Scientist: The target is a DUF4031 domain-containing protein, and the starting design is a 116-residue nanobody.

Target: MAVYVDDMRAPYGRMVMCHMLADTDQELHAMAARIGVARRWHQKAGTPHSHYDICLSKRMKAVAAGAVEIGRPDVAALIQRKRAATANDGEA

Nanobody: EVQLVESGGGLVQPGRSLTLSCAASGFTVSDNAMGWYRQAPGKQRELVAAIYDDVTMYADSVKGRFTISRDNAKNSIYLQMNSLRPEDTALYYCAAEDEENGNFYWGQGTQVTVSS

The predicted pose of the binder on its target:
Amino acid sequence: MAVYVDDMRAPYGRMVMCHMLADTDQELHAMAARIGVARRWHQKAGTPHSHYDICLSKRMKAVAAGAVEIGRPDVAALIQRKRAATANDGEA
Amino acid sequence: EVQLVESGGGLVQPGRSLTLSCAASGFTVSDNAMGWYRQAPGKQRELVAAIYDDVTMYADSVKGRFTISRDNAKNSIYLQMNSLRPEDTALYYCAAEDEENGNFYWGQGTQVTVSS
């Protein structure tokens, strides 16, 4: 399982959120269900930027369940890998 | 009214230790995620350590040196900072997540300065 969480710096109203991403949307949704994050927090479905917005308590549950903490360069590398994979899928 | 009151900051030499405390009122620390953030001059505020339920989390730069703890009876959290380095110099904030009400609370901050 390759699910990732970025830095806790994204303001959302009075909350502070981070992004949870994964190599595939299937893995992303499985982790979201495991840590109790509702589907409405899923953004940019079907794109390389597909992610959930999650709060601190959920970020901690995700890491305890095996999510990998990543910084901005790692997020950029992930997005690029997913972009390349999407381009190949579209060649059929 | 939620209040987070930090204490324990100061000026210390490299290699020394400090303990930060955060007393919470209007808020139950045992039910919610709590943490310590820090902000150095010219940098963005960053998560240093967090505690929720039985899980703790640390920034890579402080692992093995800093320990977060919680005392439910005193409704407080602490940050034990060992082997302090000049790069740990920052304003340290206690923070609390209130997921039920959609709020994230900050203390006023306590300054930690590590300098020879």

How does the design sit?

Colleague: All structures and binding outcomes here are computed predictions, not measurements. Numbering runs sequentially along each chain, not by an antibody scheme.

The nanobody's Ala33 in CDR1 and Ala50, Tyr52, Val55 and Met57 in CDR2 lie against the target helix spanning Leu56 to Ala64. In CDR3, Glu97 hydrogen-bonds to the start of that helix, Glu99 forms a salt bridge with target Lys58, and Asn103 and Phe104 run beside the target stretch from Arg14 to Val16. Framework Gln44 hydrogen-bonds to target Arg9.

Scientist: The first step makes two changes in CDR2, D54T and M57D. What happens?

Colleague: The pair is disfavored by the calculation, so the start remains the reference, the best design so far. Position 54 has no lasting contact either way. Met57 lies against target Arg59, Met60 and Val63, whereas Asp57 forms salt bridges with target Arg9 and Arg59 but sits near the target's negative Glu69. Ala33 and Ala50 also lose contact with target Leu56. Lost packing and charge repulsion may outweigh the new bridges.

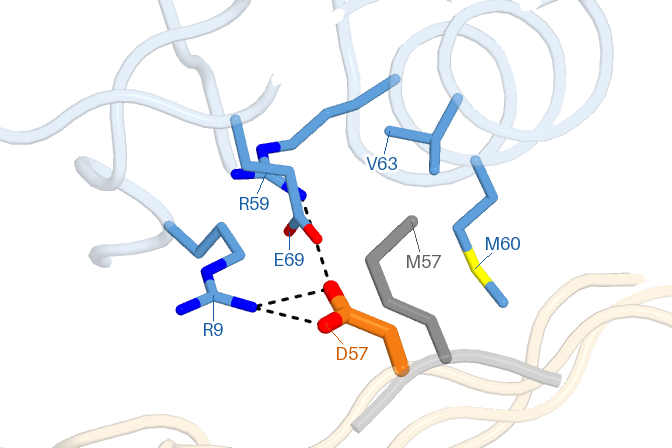
M57D near target Arg9, Arg59, Met60, Val63 and Glu69, with the old side chain gray, the new one orange and target residues blue. The close-ups each come from a single predicted structure, whose polar contacts are dashed; the description keeps to bonds found in a majority of the models.

Scientist: What about A33N in CDR1 with I51E in CDR2?

Colleague: That comes out far behind in the prediction, with no reliable placement on the target. Ala33 fits against target Leu56 and Ser57, where a larger, polar asparagine may lack room. Ile51 only grazes target Met60, but a charge there could disturb the nanobody's own packing. Either change could be responsible.

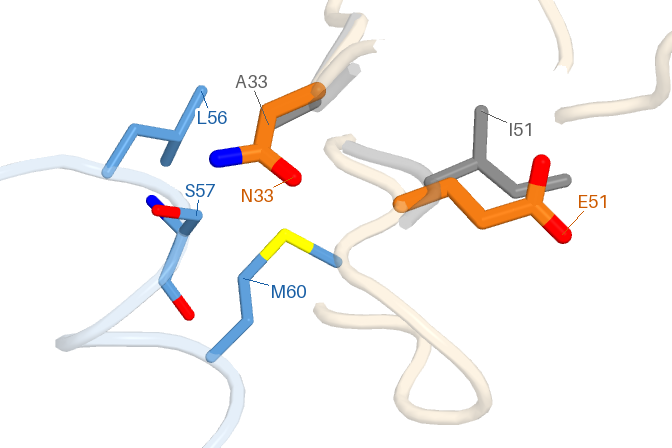
A33N and I51E laid onto the earlier design's pose, beside target Leu56, Ser57 and Met60.

Scientist: And N103V alone, in CDR3?

Colleague: It comes out about level, and the reference stays. Asparagine and valine both rest against target Arg14, which suggests that this contact does not need a polar side chain.

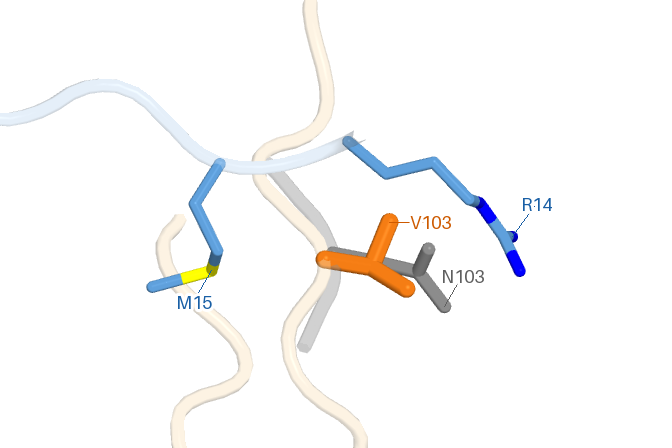
N103V beside target Arg14 and Met15.

Scientist: How do E97Y and N103K, both in CDR3, fare?

Colleague: They are strongly disfavored by the calculation, which finds no dependable binding geometry. Glu97 hydrogen-bonds to the backbone of target Leu56 and Ser57 and to the Ser57 side chain. A carboxylate suits the exposed backbone NH groups at the start of a helix, and tyrosine probably cannot substitute. Lys103 might also repel target Arg14.

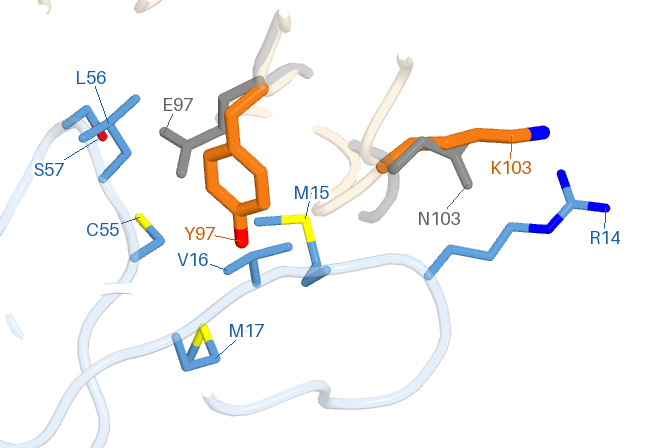
E97Y and N103K laid onto the earlier design's pose, near target Arg14, Met15, Leu56 and Ser57.

Scientist: What does F104V do in that loop?

Colleague: The calculation has no real preference, so the reference stands. Phe104 touches target Met15, Val16 and Leu56. Valine keeps only Val16 of those, but preserves the backbone hydrogen bond with target Arg14. Framework Trp106 gains contact with target Val16, while some contacts elsewhere lapse. The aromatic ring appears dispensable.

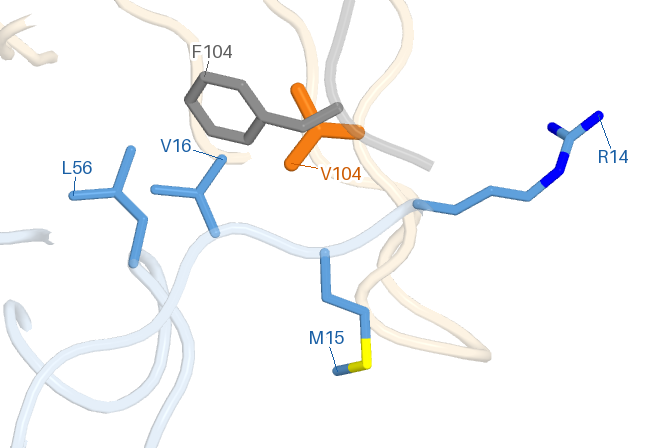
F104V with target Arg14, Met15, Val16 and Leu56.

Scientist: Suppose E97Y comes with F104L.

Colleague: That design falls far behind in the prediction and cannot be placed with confidence. Leucine keeps position 104 hydrophobic, and valine is tolerated there, so suspicion falls on losing Glu97's hydrogen bonds, although this step does not isolate that change.

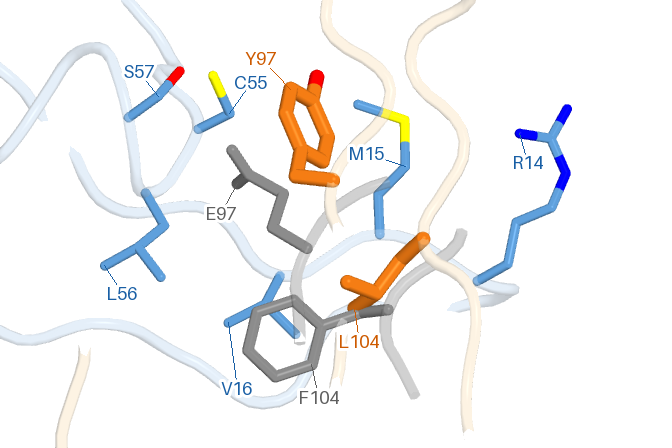
E97Y and F104L among target Arg14, Met15, Val16, Cys55, Leu56 and Ser57.

Scientist: And F104E by itself?

Colleague: It is heavily disfavored by the calculation, leaving no trustworthy pose. Glutamate would put a charge where phenylalanine meets the target's nonpolar Met15, Val16 and Leu56. Stripping water from a carboxylate is costly, which could explain why this position accepts valine but not glutamate.

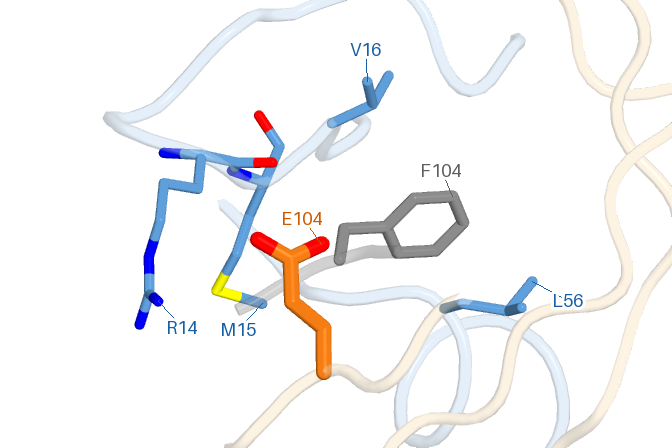
F104E beside target Arg14, Met15, Val16 and Leu56.

Scientist: The next step pairs T56S in CDR2 with D98G in CDR3. How does it compare?

Colleague: It comes out behind in the prediction, and its placement is uncertain. Thr56 only brushes target Met60, as Asp98 does target Met15, so direct contacts explain little. Glycine might loosen the loop between the nanobody's Glu97 and Glu99.

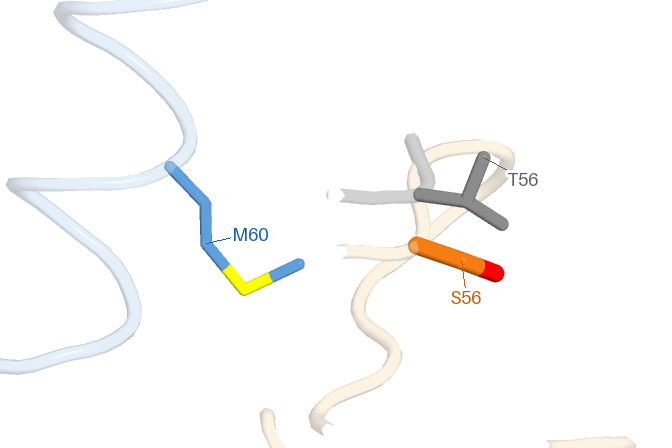
T56S next to target Met60.

Scientist: What about E97D in CDR3?

Colleague: Aspartate is strongly disfavored by the calculation, and no convincing complex emerges. It keeps the charge but is one methylene shorter, so it probably cannot reach target Leu56 and Ser57 as glutamate does. Since this change comes alone, it indicates that negative charge is not enough here.

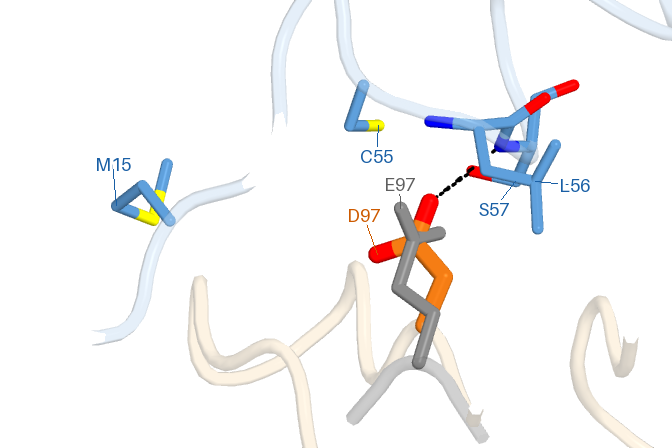
E97D with target Met15, Cys55, Leu56 and Ser57.

Scientist: How about V55M in CDR2 with G102L in CDR3?

Colleague: This pair comes out ahead in the prediction and becomes the reference. Met55 keeps valine's contacts with target Met60 and Ala64 and adds target Lys61. Gly102 hardly meets target Arg14 and Met15, whereas Leu102 settles against that methionine. Both changes plausibly extend the nonpolar contact surface, but their contributions cannot be separated.

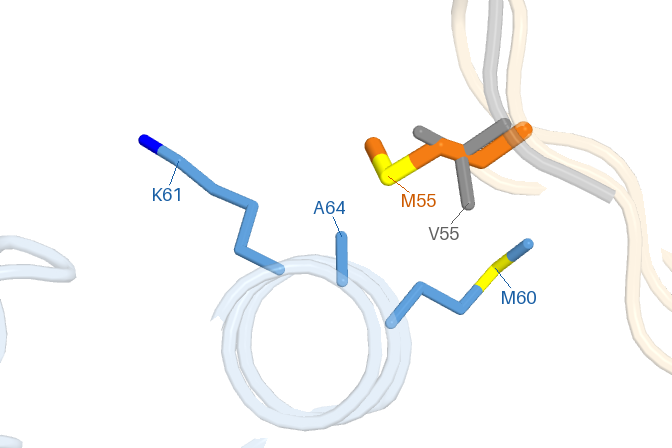
V55M beside target Met60, Lys61 and Ala64.

Scientist: With those carried forward, what do E97Y and N103K do?

Colleague: They again land far behind in the prediction, without a reliable pose. The added packing at positions 55 and 102 apparently cannot offset removing Glu97's hydrogen bonds while placing lysine near target Arg14.

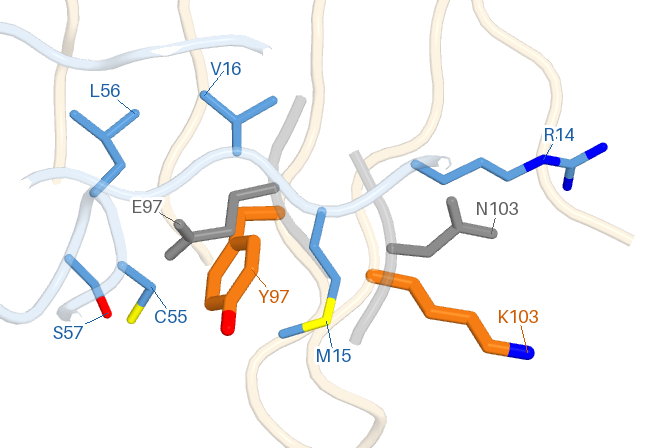
E97Y and N103K near target Arg14, Met15, Val16, Cys55, Leu56 and Ser57.

Scientist: And T56L in CDR2?

Colleague: It is neither favored nor disfavored, and Thr56 stays. Leucine, like threonine, only skims target Met60, so the extra hydrophobic surface seems to find little to cover.

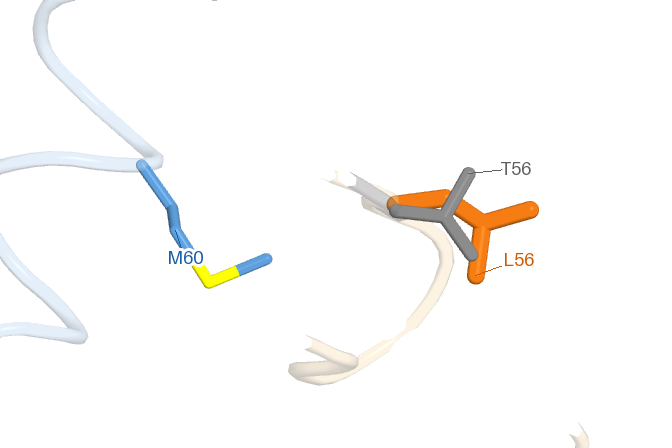
T56L next to target Met60.

Scientist: What follows from A33N in CDR1 with L102V in CDR3?

Colleague: The combination is sharply disfavored by the calculation, with no settled binding arrangement. Valine may shorten the reach to target Met15, and asparagine may crowd target Leu56 and Ser57. Both designs carrying A33N fare badly, which hints that position 33 needs to stay small, though neither tests it alone.

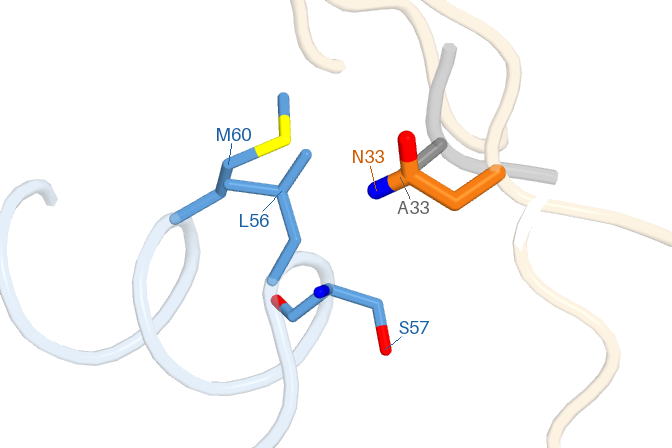
A33N with target Leu56, Ser57 and Met60.

Scientist: What about E97I and F104V together in CDR3?

Colleague: They come out far behind in the prediction. Ile97 still touches target Met15 and Leu56, but the hydrogen bonds from this position vanish. Val104 touches target Met15 and lacks the backbone bond to target Arg14, while Glu99 loses its salt bridge to target Lys58. Since F104V alone is neutral on the starting design, the likelier cause is that packing cannot replace Glu97's polar network.

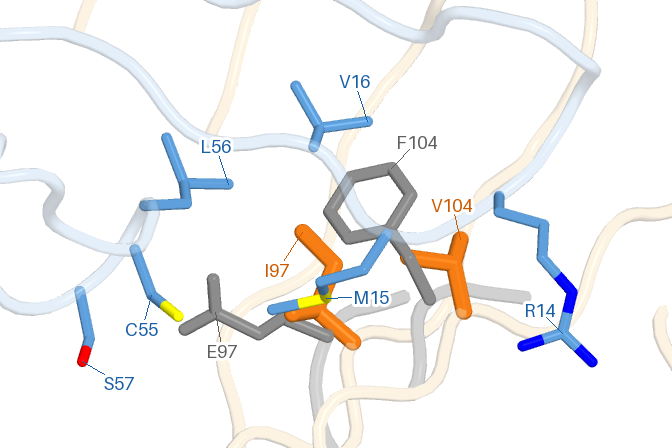
E97I and F104V among target Arg14, Met15, Val16, Cys55, Leu56 and Ser57.

Scientist: And D53L in CDR2 with N103V in CDR3?

Colleague: That design is favored by the calculation, and both changes enter the reference. The contacts do not explain why: position 53 has no persistent target partner before or after, and Val103 rests on target Arg14 as asparagine does. N103V alone is neutral on the starting design, but the background now differs, so D53L cannot take sole credit.

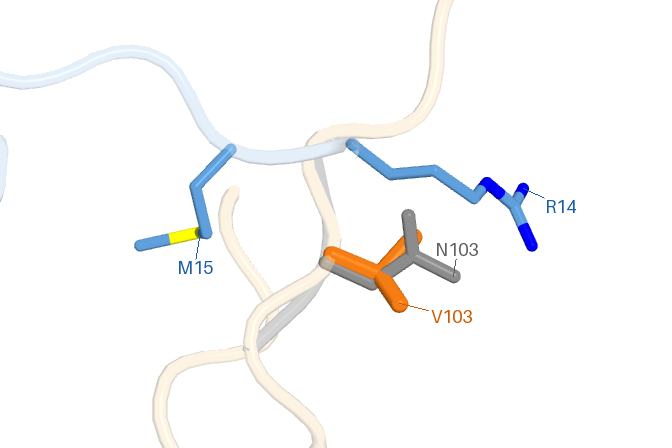
N103V alongside target Arg14 and Met15.

Scientist: How do I51W in CDR2 and E97W in CDR3 compare with that?

Colleague: They finish far behind in the prediction, with no credible pose. Tryptophan at 97 cannot accept the hydrogen bonds that glutamate takes from target Leu56 and Ser57. At 51, where isoleucine scarcely reaches target Met60, its bulk might also strain the nanobody.

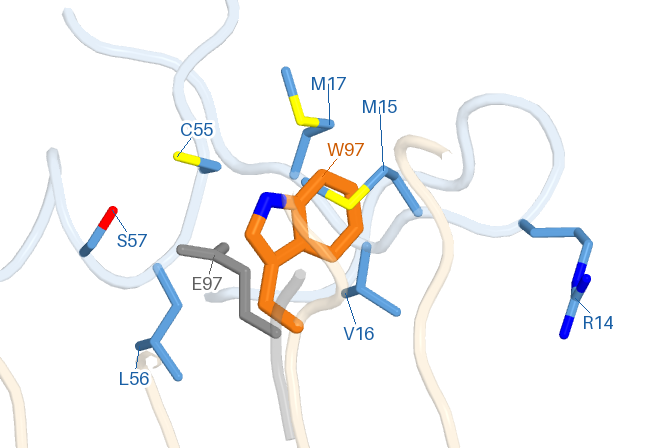
E97W laid onto the earlier design's pose, near target Met15, Cys55, Leu56 and Ser57.

Scientist: What does F104V do on the current reference?

Colleague: Here it comes out ahead in the prediction and is carried forward. Valine keeps the backbone bond with target Arg14 and the contact with target Met15, giving up target Val16 and Leu56. The nanobody's Met57 also regains contact with target Arg59. The same change is neutral on the starting design, so perhaps a smaller residue fits better beside Leu102 and Val103, though the contacts do not settle this.

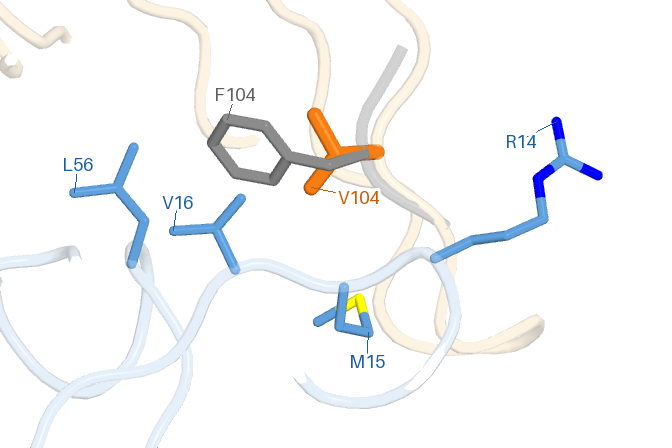
F104V near target Arg14, Met15, Val16 and Leu56.

Scientist: And T56F in CDR2?

Colleague: The prediction is roughly a tie, so the reference keeps threonine. Even an aromatic ring makes only glancing contact with target Met60, suggesting that position 56 lies at the margin of the interface.

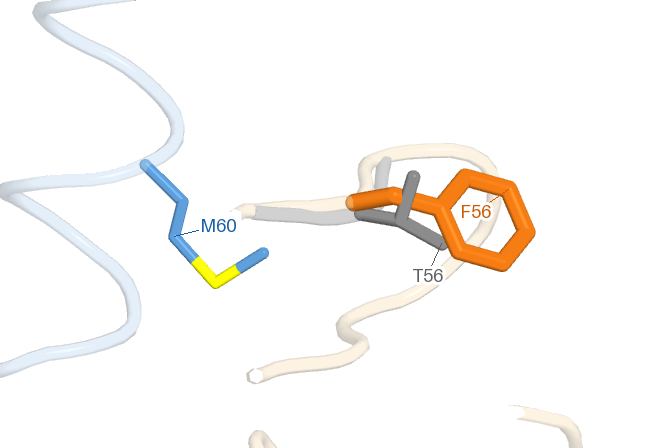
T56F next to target Met60.

Scientist: What about D98Q and Y105R in CDR3?

Colleague: They are disfavored by the calculation. Gln98 loses aspartate's faint contact with target Met15, and Arg105 brings a positive charge near target Arg14, which tyrosine only grazes. Leu102 gains contact with target Cys55, but Glu99 loses it, Glu97 loses target Met15, and Gln44 loses its bond to target Arg9. Repulsion, a shifted loop or both could be responsible.

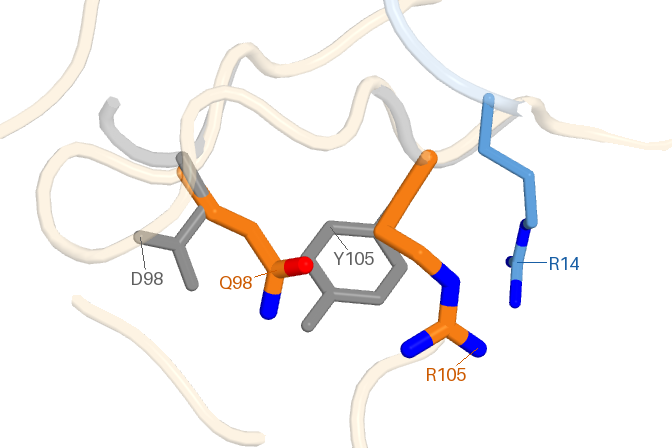
Y105R and D98Q with target Arg14.

Scientist: Which design is best overall?

Colleague: The one carrying D53L, V55M, G102L, N103V and F104V. It comes out far ahead of the start in the prediction, with a confidently modelled interface.

Its sequence is: EVQLVESGGGLVQPGRSLTLSCAASGFTVSDNAMGWYRQAPGKQRELVAAIYLDMTMYADSVKGRFTISRDNAKNSIYLQMNSLRPEDTALYYCAAEDEENLVVYWGQGTQVTVSS

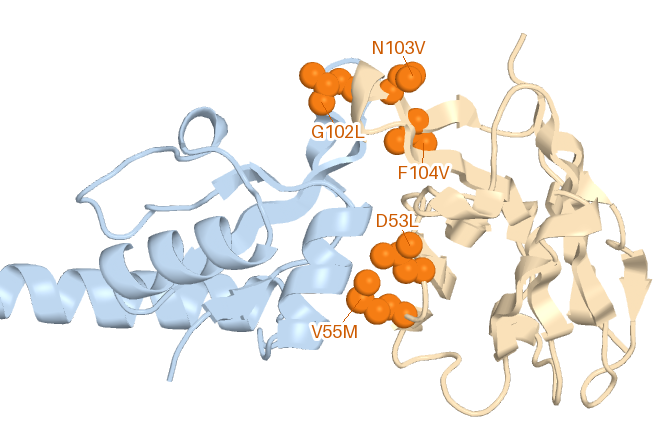
The whole final complex, with the target pale blue, the binder pale orange and side chains that differ from the start as orange spheres.

Scientist: So what does this target want from a binder?

Colleague: The predictions favor glutamate at binder position 97, hydrogen-bonded to target Leu56 and Ser57. Every design replacing it falls far behind, even with aspartate. Beside it, Glu99 pairs with target Lys58, though no step tests that position.

Around this polar anchor they favor nonpolar packing. Ala33, Ala50, Tyr52, Met55 and Met57 cover the target helix. In the best design, Leu102 meets target Met15 and Trp41, Val103 rests on target Arg14, and Val104 touches target Met15 while keeping its backbone bond to Arg14. Framework Leu47 and Trp106 cover target Met8 and Val16, respectively.

The predictions argue against glutamate at 104 and show no gain from bulk at 56. Less certainly, because these changes come in pairs, they also discourage asparagine at 33, aspartate at 57, charge or bulk at 51, replacing Asp98, and positive residues at 103 or 105 near target Arg14.